# Nanobody variants against a Chloroflexota response regulatory domain

The target is a response regulatory domain-containing protein from Chloroflexota.

Target sequence: MRRLQILFVDNDANVHSRMQQALERDFAVQCVRSIHEAVSYLNAPVLPDILITEVMIGQENGLDLCRYVRGISTLRHLPIMLLTSRTALQDKVAGFSAGADDYVVKPFDPHHLTARIRLLSRIKRIERKASNNPGINA

Starting nanobody, numbered sequentially along its chain: QVQLVESGGGLVQPGGSLRLSCVDSRSLVGSYYVNWYRQAPGKERELVAALISETTGVYADSVKGRFTISRDNAKNTVYLQMRDLKPEDTAVYYCNLKARGSDGPSPWGQGTQVTVSS

Here is the predicted structure of the unmutated complex.
Amino acid sequence: MRRLQILFVDNDANVHSRMQQALERDFAVQCVRSIHEAVSYLNAPVLPDILITEVMIGQENGLDLCRYVRGISTLRHLPIMLLTSRTALQDKVAGFSAGADDYVVKPFDPHHLTARIRLLSRIKRIERKASNNPGINA
Amino acid sequence: QVQLVESGGGLVQPGGSLRLSCVDSRSLVGSYYVNWYRQAPGKERELVAALISETTGVYADSVKGRFTISRDNAKNTVYLQMRDLKPEDTAVYYCNLKARGSDGPSPWGQGTQVTVSS
Repeated sequence: MRRLQILFVDNDANVHSRMQQALERDFAVQCVRSIHEAVSYLNAPVLPDILITEVMIGQENGLDLCRYVRGISTLRHLPIMLLTSRTALQDKVAGFSAGADDYVVKPFDPHHLTARIRLLSRIKRIERKASNNPGINA
Repeated sequence: QVQLVESGGGLVQPGGSLRLSCVDSRSLVGSYYVNWYRQAPGKERELVAALISETTGVYADSVKGRFTISRDNAKNTVYLQMRDLKPEDTAVYYCNLKARGSDGPSPWGQGTQVTVSS
């Protein structure tokens, strides 16, 4: 099985280093600092297996990135995890309403995060296969 | 098949301005997701600006603060306003759409040449 490809979006370079160290054994992690860079990768021919993004990316809103992904047919099933220090209920509701599949609060335990990434990728792969197989029963 | 036409390019001196247009005569009502790319000789095509919602543009660091992407829905036209142009902005510029619910990318158009030279 090839390594899952993660696109990680956060404007903080220290978080990039921590993310790489936590996940590089199990995953191929591509870190970017802006929504523009994320969109550039998402428009490339080869897509990541999962998008992990902060809610606040400098002055940019990561929920706008979530909505963008969900609005494009070739990307709509891409697994999205929010990884953020925001803990308020309204922040979580906004995240799921924007299309995120999971919401993880910083700081994270690397082993727990690895398990959540694998589970989310598997669930979303199943969803993608179901949507590509037009049901005999509609 | 959707066919986009880029226009508005030309020769301009450093510090000058140009406004590029991207038009589809067959109407693209409801398409939010417009990208502007550029390709300089010997370089790969790069994303310069993208509309990711009705009102939100995102930009490459090299053009942030100088370029503005916008849309006029009444004219089915997307614009790239370029200010404070520099020699390194010299390239062929292309627009490309990701239509909502579309199964495939738009084919590339001919592009419009922007040349910044003293």

All structures and binding outcomes here are computed predictions, not measurements.

## Variant 1

Q: In CDR2 of the starting design, the first baseline, I52 rests against target D64 and Y68, V58 meets target I35 and H36, and A50 grazes target V39. What do A50I, I52Y and V58P do together?

A: They are predicted to impair binding severely and are discarded. The binder can no longer be placed reliably. Bulkier side chains may crowd the target helices, or proline may distort the binder's strand, but no single change can be blamed.

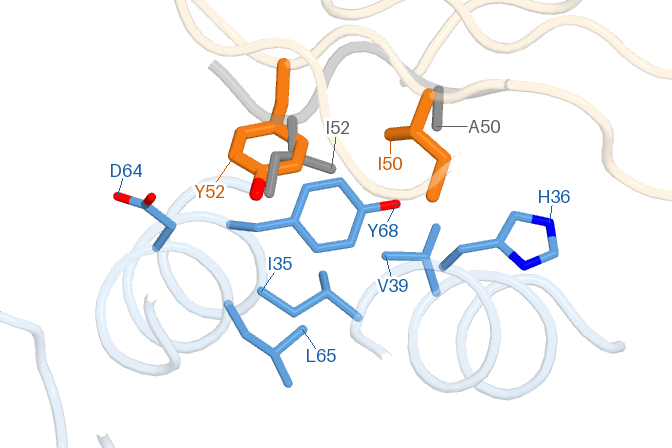
I52Y and A50I laid onto the baseline pose near target V39, D64 and Y68, with old side chains gray, new ones orange and target residues blue. Only one of the repeated predictions is pictured each time, with dashes for its possible hydrogen bonds; a bond that most other predictions lack is treated as absent in the text.

## Variant 2

Q: Y33 in CDR1 lies against target Y68, G71 and I72. Y59 in CDR2 brushes target H36, and G101 in CDR3 skims target G71 and S73. What follows from Y33V, Y59H and G101Q?

A: Predicted binding is greatly impaired, so the baseline stays. No dependable binding arrangement emerges. Valine may be too short to cover the patch beneath the tyrosine ring, although the other changes could contribute.

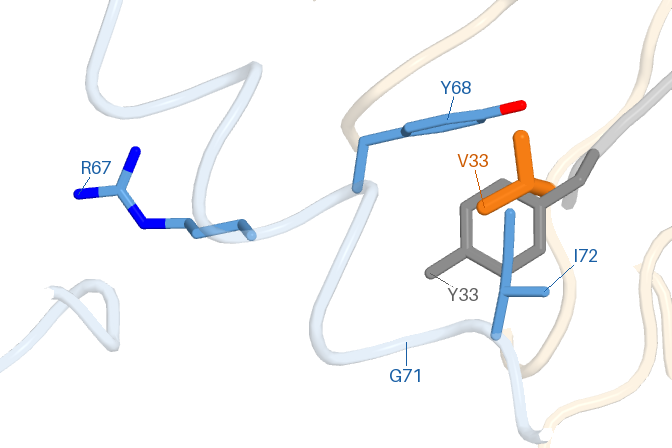
Y33V beside target Y68, G71 and I72.

## Variant 3

Q: K98 in CDR3 hydrogen-bonds to target N43 and presses against it and I72, while N35 in CDR1 just reaches target N43. How do N35S and K98H fare?

A: The pair is predicted to impair binding and is dropped. S35 has no lasting contact, H98 retains only target I72, and framework Y37 also loses its hydrogen bond to target N43. The shorter side chains probably leave that asparagine's amide short of partners.

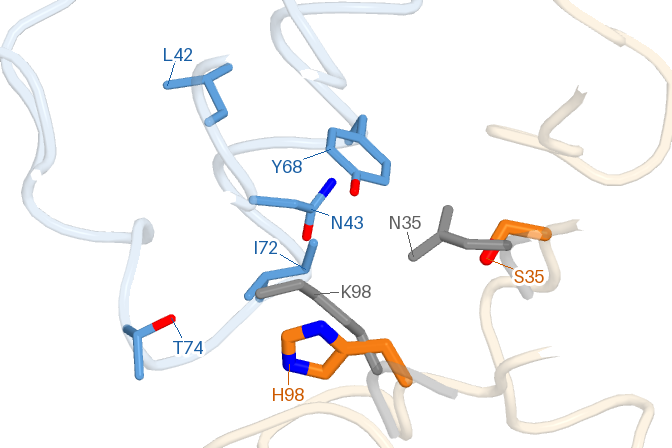
K98H and N35S near target N43, Y68 and I72.

## Variant 4

Q: Binder Y59 makes only glancing contact with target H36. What does Y59Q do alone?

A: It is predicted to impair binding, and tyrosine stays. Q59 still grazes target H36, while S102 in CDR3 loses its backbone hydrogen bond to target S73. The local contact does not explain the result; the aromatic ring may help support the binder's own structure.

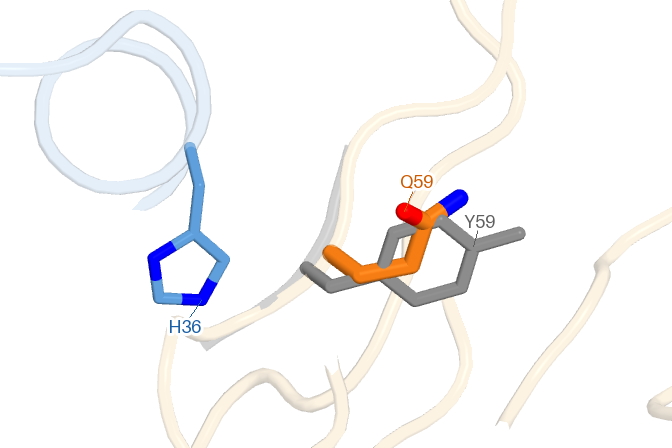
Y59Q next to target H36.

## Variant 5

Q: Binder Y59 brushes target H36, and binder S102 has a backbone hydrogen bond with target S73. What happens with Y59K and S102T?

A: Binding is predicted to be impaired, so neither is kept. K59 preserves the light contact, but T102 merely skims target S73 without the bond. Threonine's branching might shift the loop, and losing Y59 may also carry a cost, as it does alone.

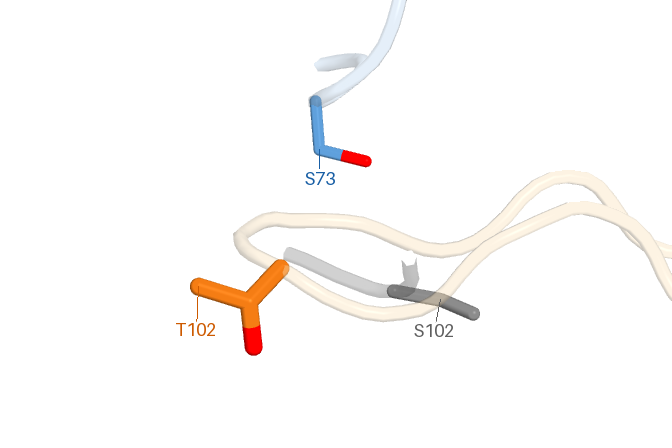
S102T beside target S73.

## Variant 6

Q: G30 in CDR1 has no persistent contact with the target. What is the effect of G30S?

A: The change is predicted to improve binding and enters the baseline. S30 makes no steady contact either, but D103 in CDR3 gains a hydrogen bond to target S73. Serine allows fewer backbone shapes than glycine, so it may act indirectly by steadying the loops.

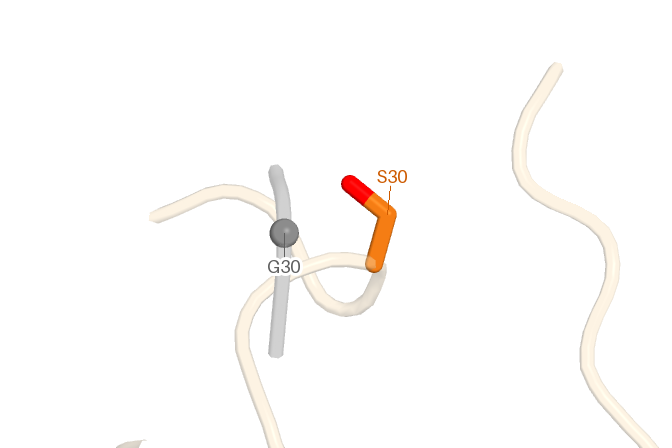
G30S with the old binder laid onto the new pose and no target residue close enough to draw.

## Variant 7

Q: Binder Y59 lightly contacts target H36, between V58 and A60, which both sit against that histidine. How does Y59P fare?

A: A large impairment of binding is predicted, and the change is rejected. P59 still grazes target H36, while the bond from binder D103 to target S73 disappears. Besides removing the ring, proline removes a backbone hydrogen-bond donor, which could disturb the strand presenting both neighbors.

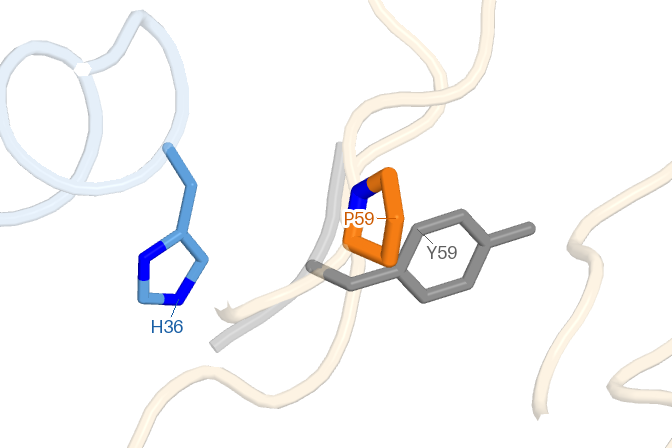
Y59P near target H36.

## Variant 8

Q: Binder Y33 covers target Y68, G71 and I72, and binder I52 leans on target D64 and Y68. What comes of Y33S and I52N?

A: Together they are predicted to impair binding greatly, leaving the baseline in place. The binder's position on the target becomes uncertain. Small polar side chains probably cannot replace the nonpolar surface around target Y68, though the two effects cannot be separated.

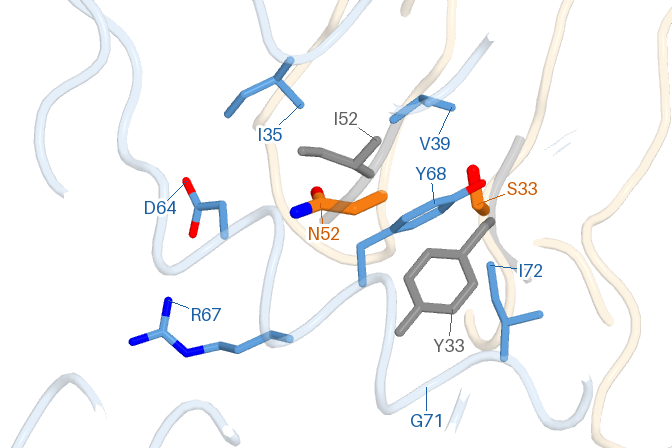
I52N and Y33S laid onto the baseline pose near target D64, Y68, G71 and I72.

## Variant 9

Q: Binder I52 sits against target D64 and Y68. In CDR3, G101 skims target G71 and S73, and S102 shares a backbone hydrogen bond with that serine. What do I52L, G101I and S102N do?

A: This variant is predicted to impair binding sharply and is set aside. L52 and N102 preserve the earlier interactions, and I101 brushes only target S73. Binder K98 settles against target N43, while binder D103 loses its bond to target S73. These modest shifts hardly explain so large an effect; isoleucine's shape at 52 or glycine's flexibility at 101 may matter.

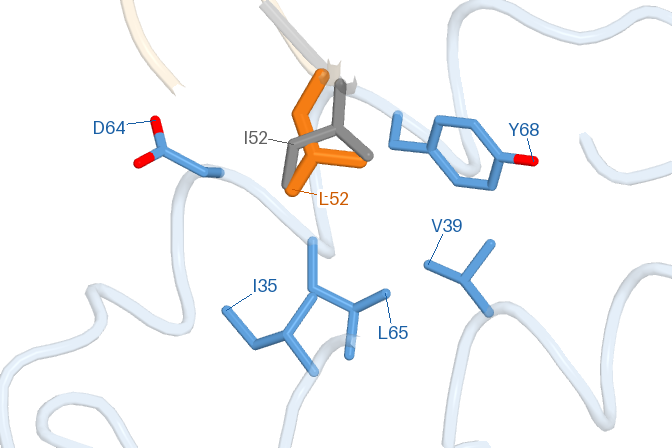
I52L among target I35, V39, D64 and Y68.

## Variant 10

Q: In the current baseline, binder K98 only grazes target N43, Y68 and I72, and V29 in CDR1 has no stable target contact. What results from V29L and K98R?

A: Predicted binding improves, and both changes join the baseline. R98 hydrogen-bonds to target N43 and T74 and lies along I72, although binder D103 loses its bond to target S73. L29 makes no lasting contact. Arginine's long reach and broad hydrogen-bonding head plausibly bridge the target's helix and loop, but V29L may share the credit.

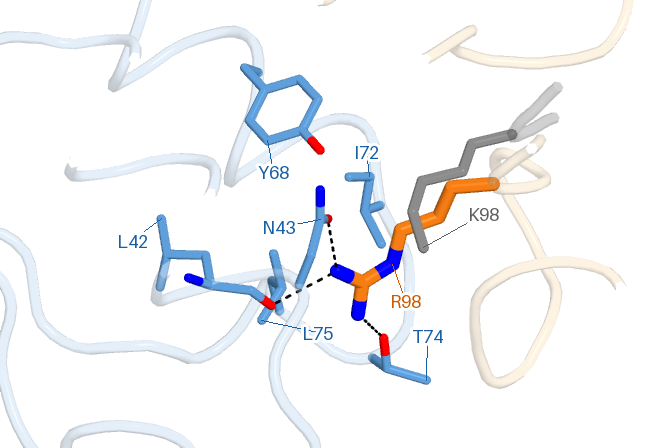
K98R near target L42, N43, I72 and T74.

## Variant 11

Q: Binder Y33 now rests on target Y68 and I72. In CDR3, G101 brushes target S73 and D103 has no steady partner on the target. How do Y33F, G101R and D103R fare?

A: The combination is predicted to impair binding and is not kept. F33 contacts target Y68, G71 and I72, while R101 and R103 only skim target S73 and T74, respectively. Binder S102 regains its backbone bond to target S73. The contacts do not account for the decline, which might reflect the missing hydroxyl or the added positive charge.

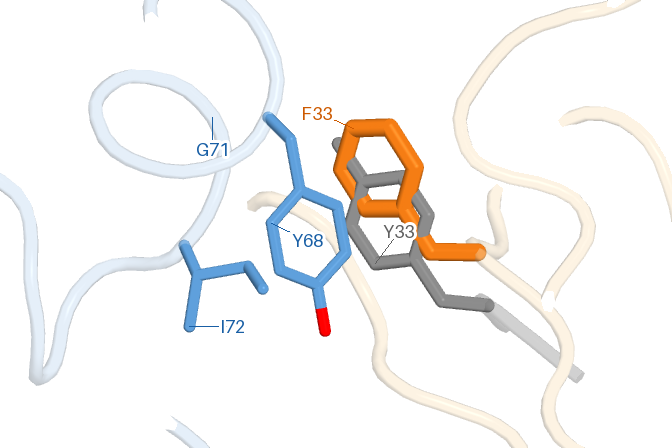
Y33F against target Y68, G71 and I72.

## Variant 12

Q: T56 in CDR2 just reaches target D64. What does T56K do?

A: Predicted binding is essentially unchanged, so the baseline holds. K56 still only grazes target D64, and binder N35 gains a hydrogen bond to target N43. Lysine could pair with aspartate, but a loose charge contact at an interface's edge may offer little in water.

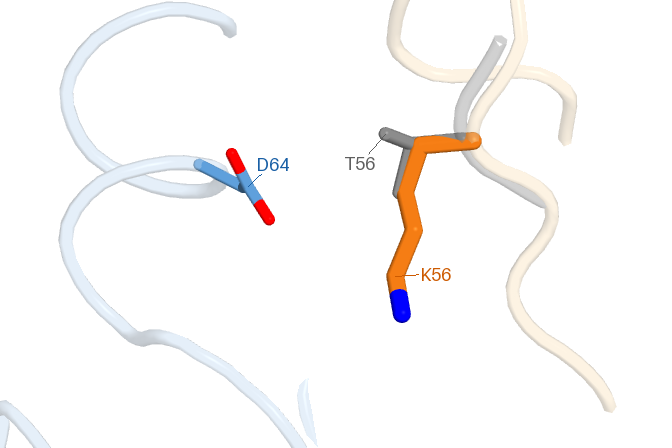
T56K beside target D64.

## Variant 13

Q: The ring of binder Y33 lies on target Y68 and I72. What happens with Y33F alone?

A: Removing the hydroxyl is predicted to impair binding, and tyrosine remains. F33 keeps both contacts and adds target G71, so lost packing is not an evident cause. The hydroxyl may help orient the ring or suit a partly exposed site, although no hydrogen bond from it to the target is seen.

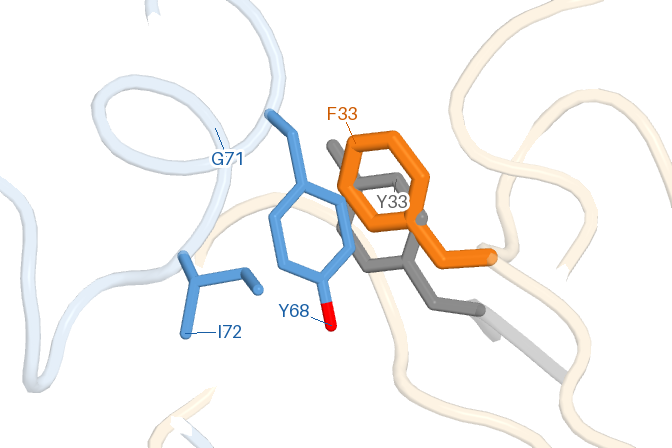
Y33F with target Y68, G71 and I72.

## Variant 14

Q: Binder Y33 meets target Y68 and I72, and binder T56 lightly contacts target D64. What follows from Y33W and T56S?

A: The prediction is severely impaired binding, and both are discarded. The complex cannot be modelled with confidence. Tryptophan's larger ring system may not fit where tyrosine does, but T56S cannot be ruled out.

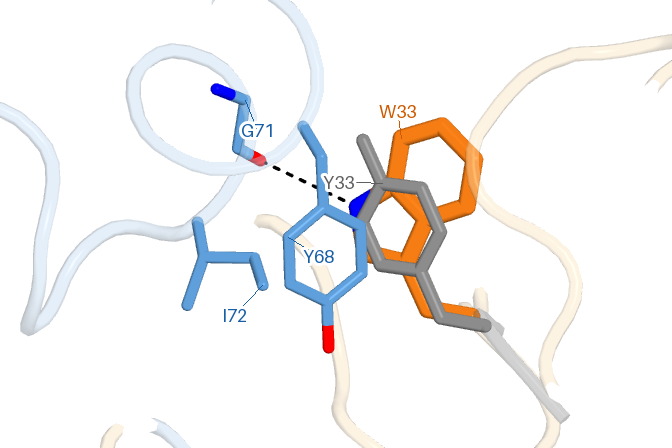
Y33W near target Y68, G71 and I72.

## Variant 15

Q: V34 in CDR1 and S106 in CDR3 have no sustained target contacts, while binder T56 brushes target D64. What do V34P, T56K and S106D do?

A: They are predicted to improve binding and become part of the baseline. K56 lightly contacts target E60 and D64, P34 and D106 make no steady contact, and binder S102 recovers its backbone bond to target S73. Lysine suits those acidic neighbors, yet T56K alone changes little. The gain therefore probably involves the other changes, perhaps through loop shape.

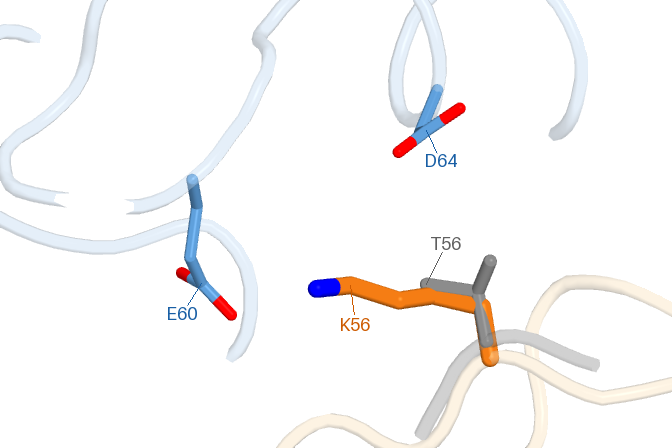
T56K near target E60 and D64.

## Variant 16

Q: Binder Y33 sits against target Y68 and I72, and binder K56 skims target E60 and D64. How do Y33F and K56I fare?

A: Binding is predicted to stay about the same, and neither change is adopted. F33 keeps the ring's contacts, and I56 fits more closely against target D64. Since Y33F alone is unfavorable in an earlier baseline, the added packing at 56 may offset its cost.

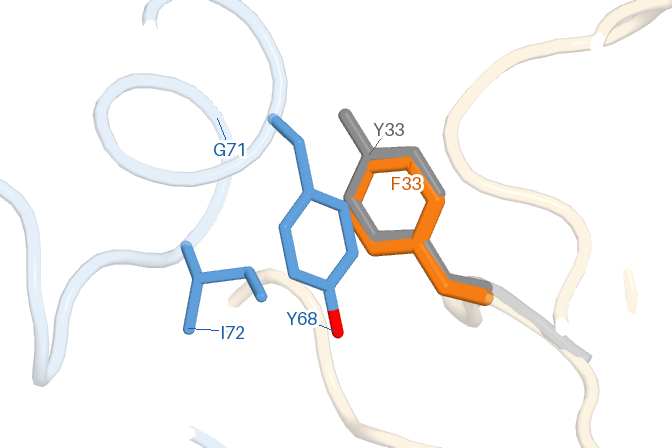
Y33F alongside target Y68, G71 and I72.

## The final design

Variant 15 is the best overall, carrying V29L, G30S, V34P, T56K, K98R and S106D. Together these are predicted to improve binding greatly over the start, and the interface is modelled with confidence.

Final sequence: QVQLVESGGGLVQPGGSLRLSCVDSRSLLSSYYPNWYRQAPGKERELVAALISETKGVYADSVKGRFTISRDNAKNTVYLQMRDLKPEDTAVYYCNLRARGSDGPDPWGQGTQVTVSS

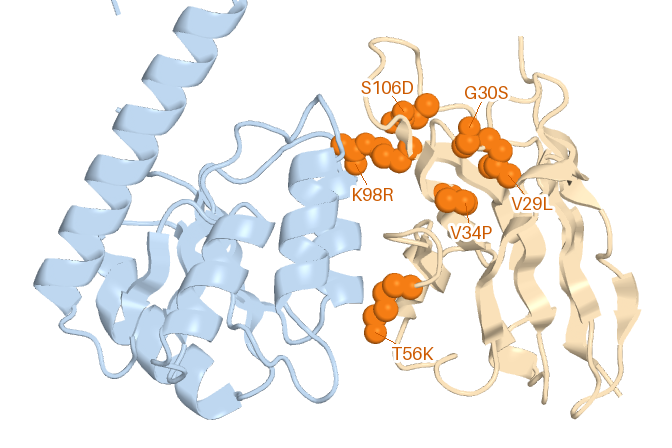
The whole final complex, with the target pale blue, the binder pale orange and side chains that differ from the start as orange spheres.

## What this target wants from a binder

The predictions favor closely fitted packing around target Y68. Binder Y33 covers target Y68 and I72, and binder I52 meets target D64 and Y68. Tyrosine is preferred to phenylalanine at 33 when compared directly. Valine, serine or tryptophan there, and every replacement tried for I52, accompany large predicted losses, though always alongside other changes.

Along the target helix spanning I35 to S40, the models rely on nonpolar binder residues L47, V58 and A60, with backbone hydrogen bonds linking L47 and A60 to target H36. None of these is tested alone. Neighboring binder Y59 is best left as tyrosine despite its light contact, and proline there is especially unfavorable.

Target N43 and the target loop at S73 and T74 appear to want hydrogen-bond partners. Binder Y37 bonds to target N43, and binder R98 reaches target N43, T74 and the backbone of L42, suggesting that a long donor suits position 98 better than histidine. Binder R100 and S102 hold target S73 through backbone hydrogen bonds. Every variant with a larger residue at binder 101 or 102 fares worse, although none isolates that change.

Outside the main contacts, the predictions favor serine at binder position 30, and L29, P34, K56 and D106 within their tested combinations. Residues that make no steady contact with the target may still help by shaping the loops that do.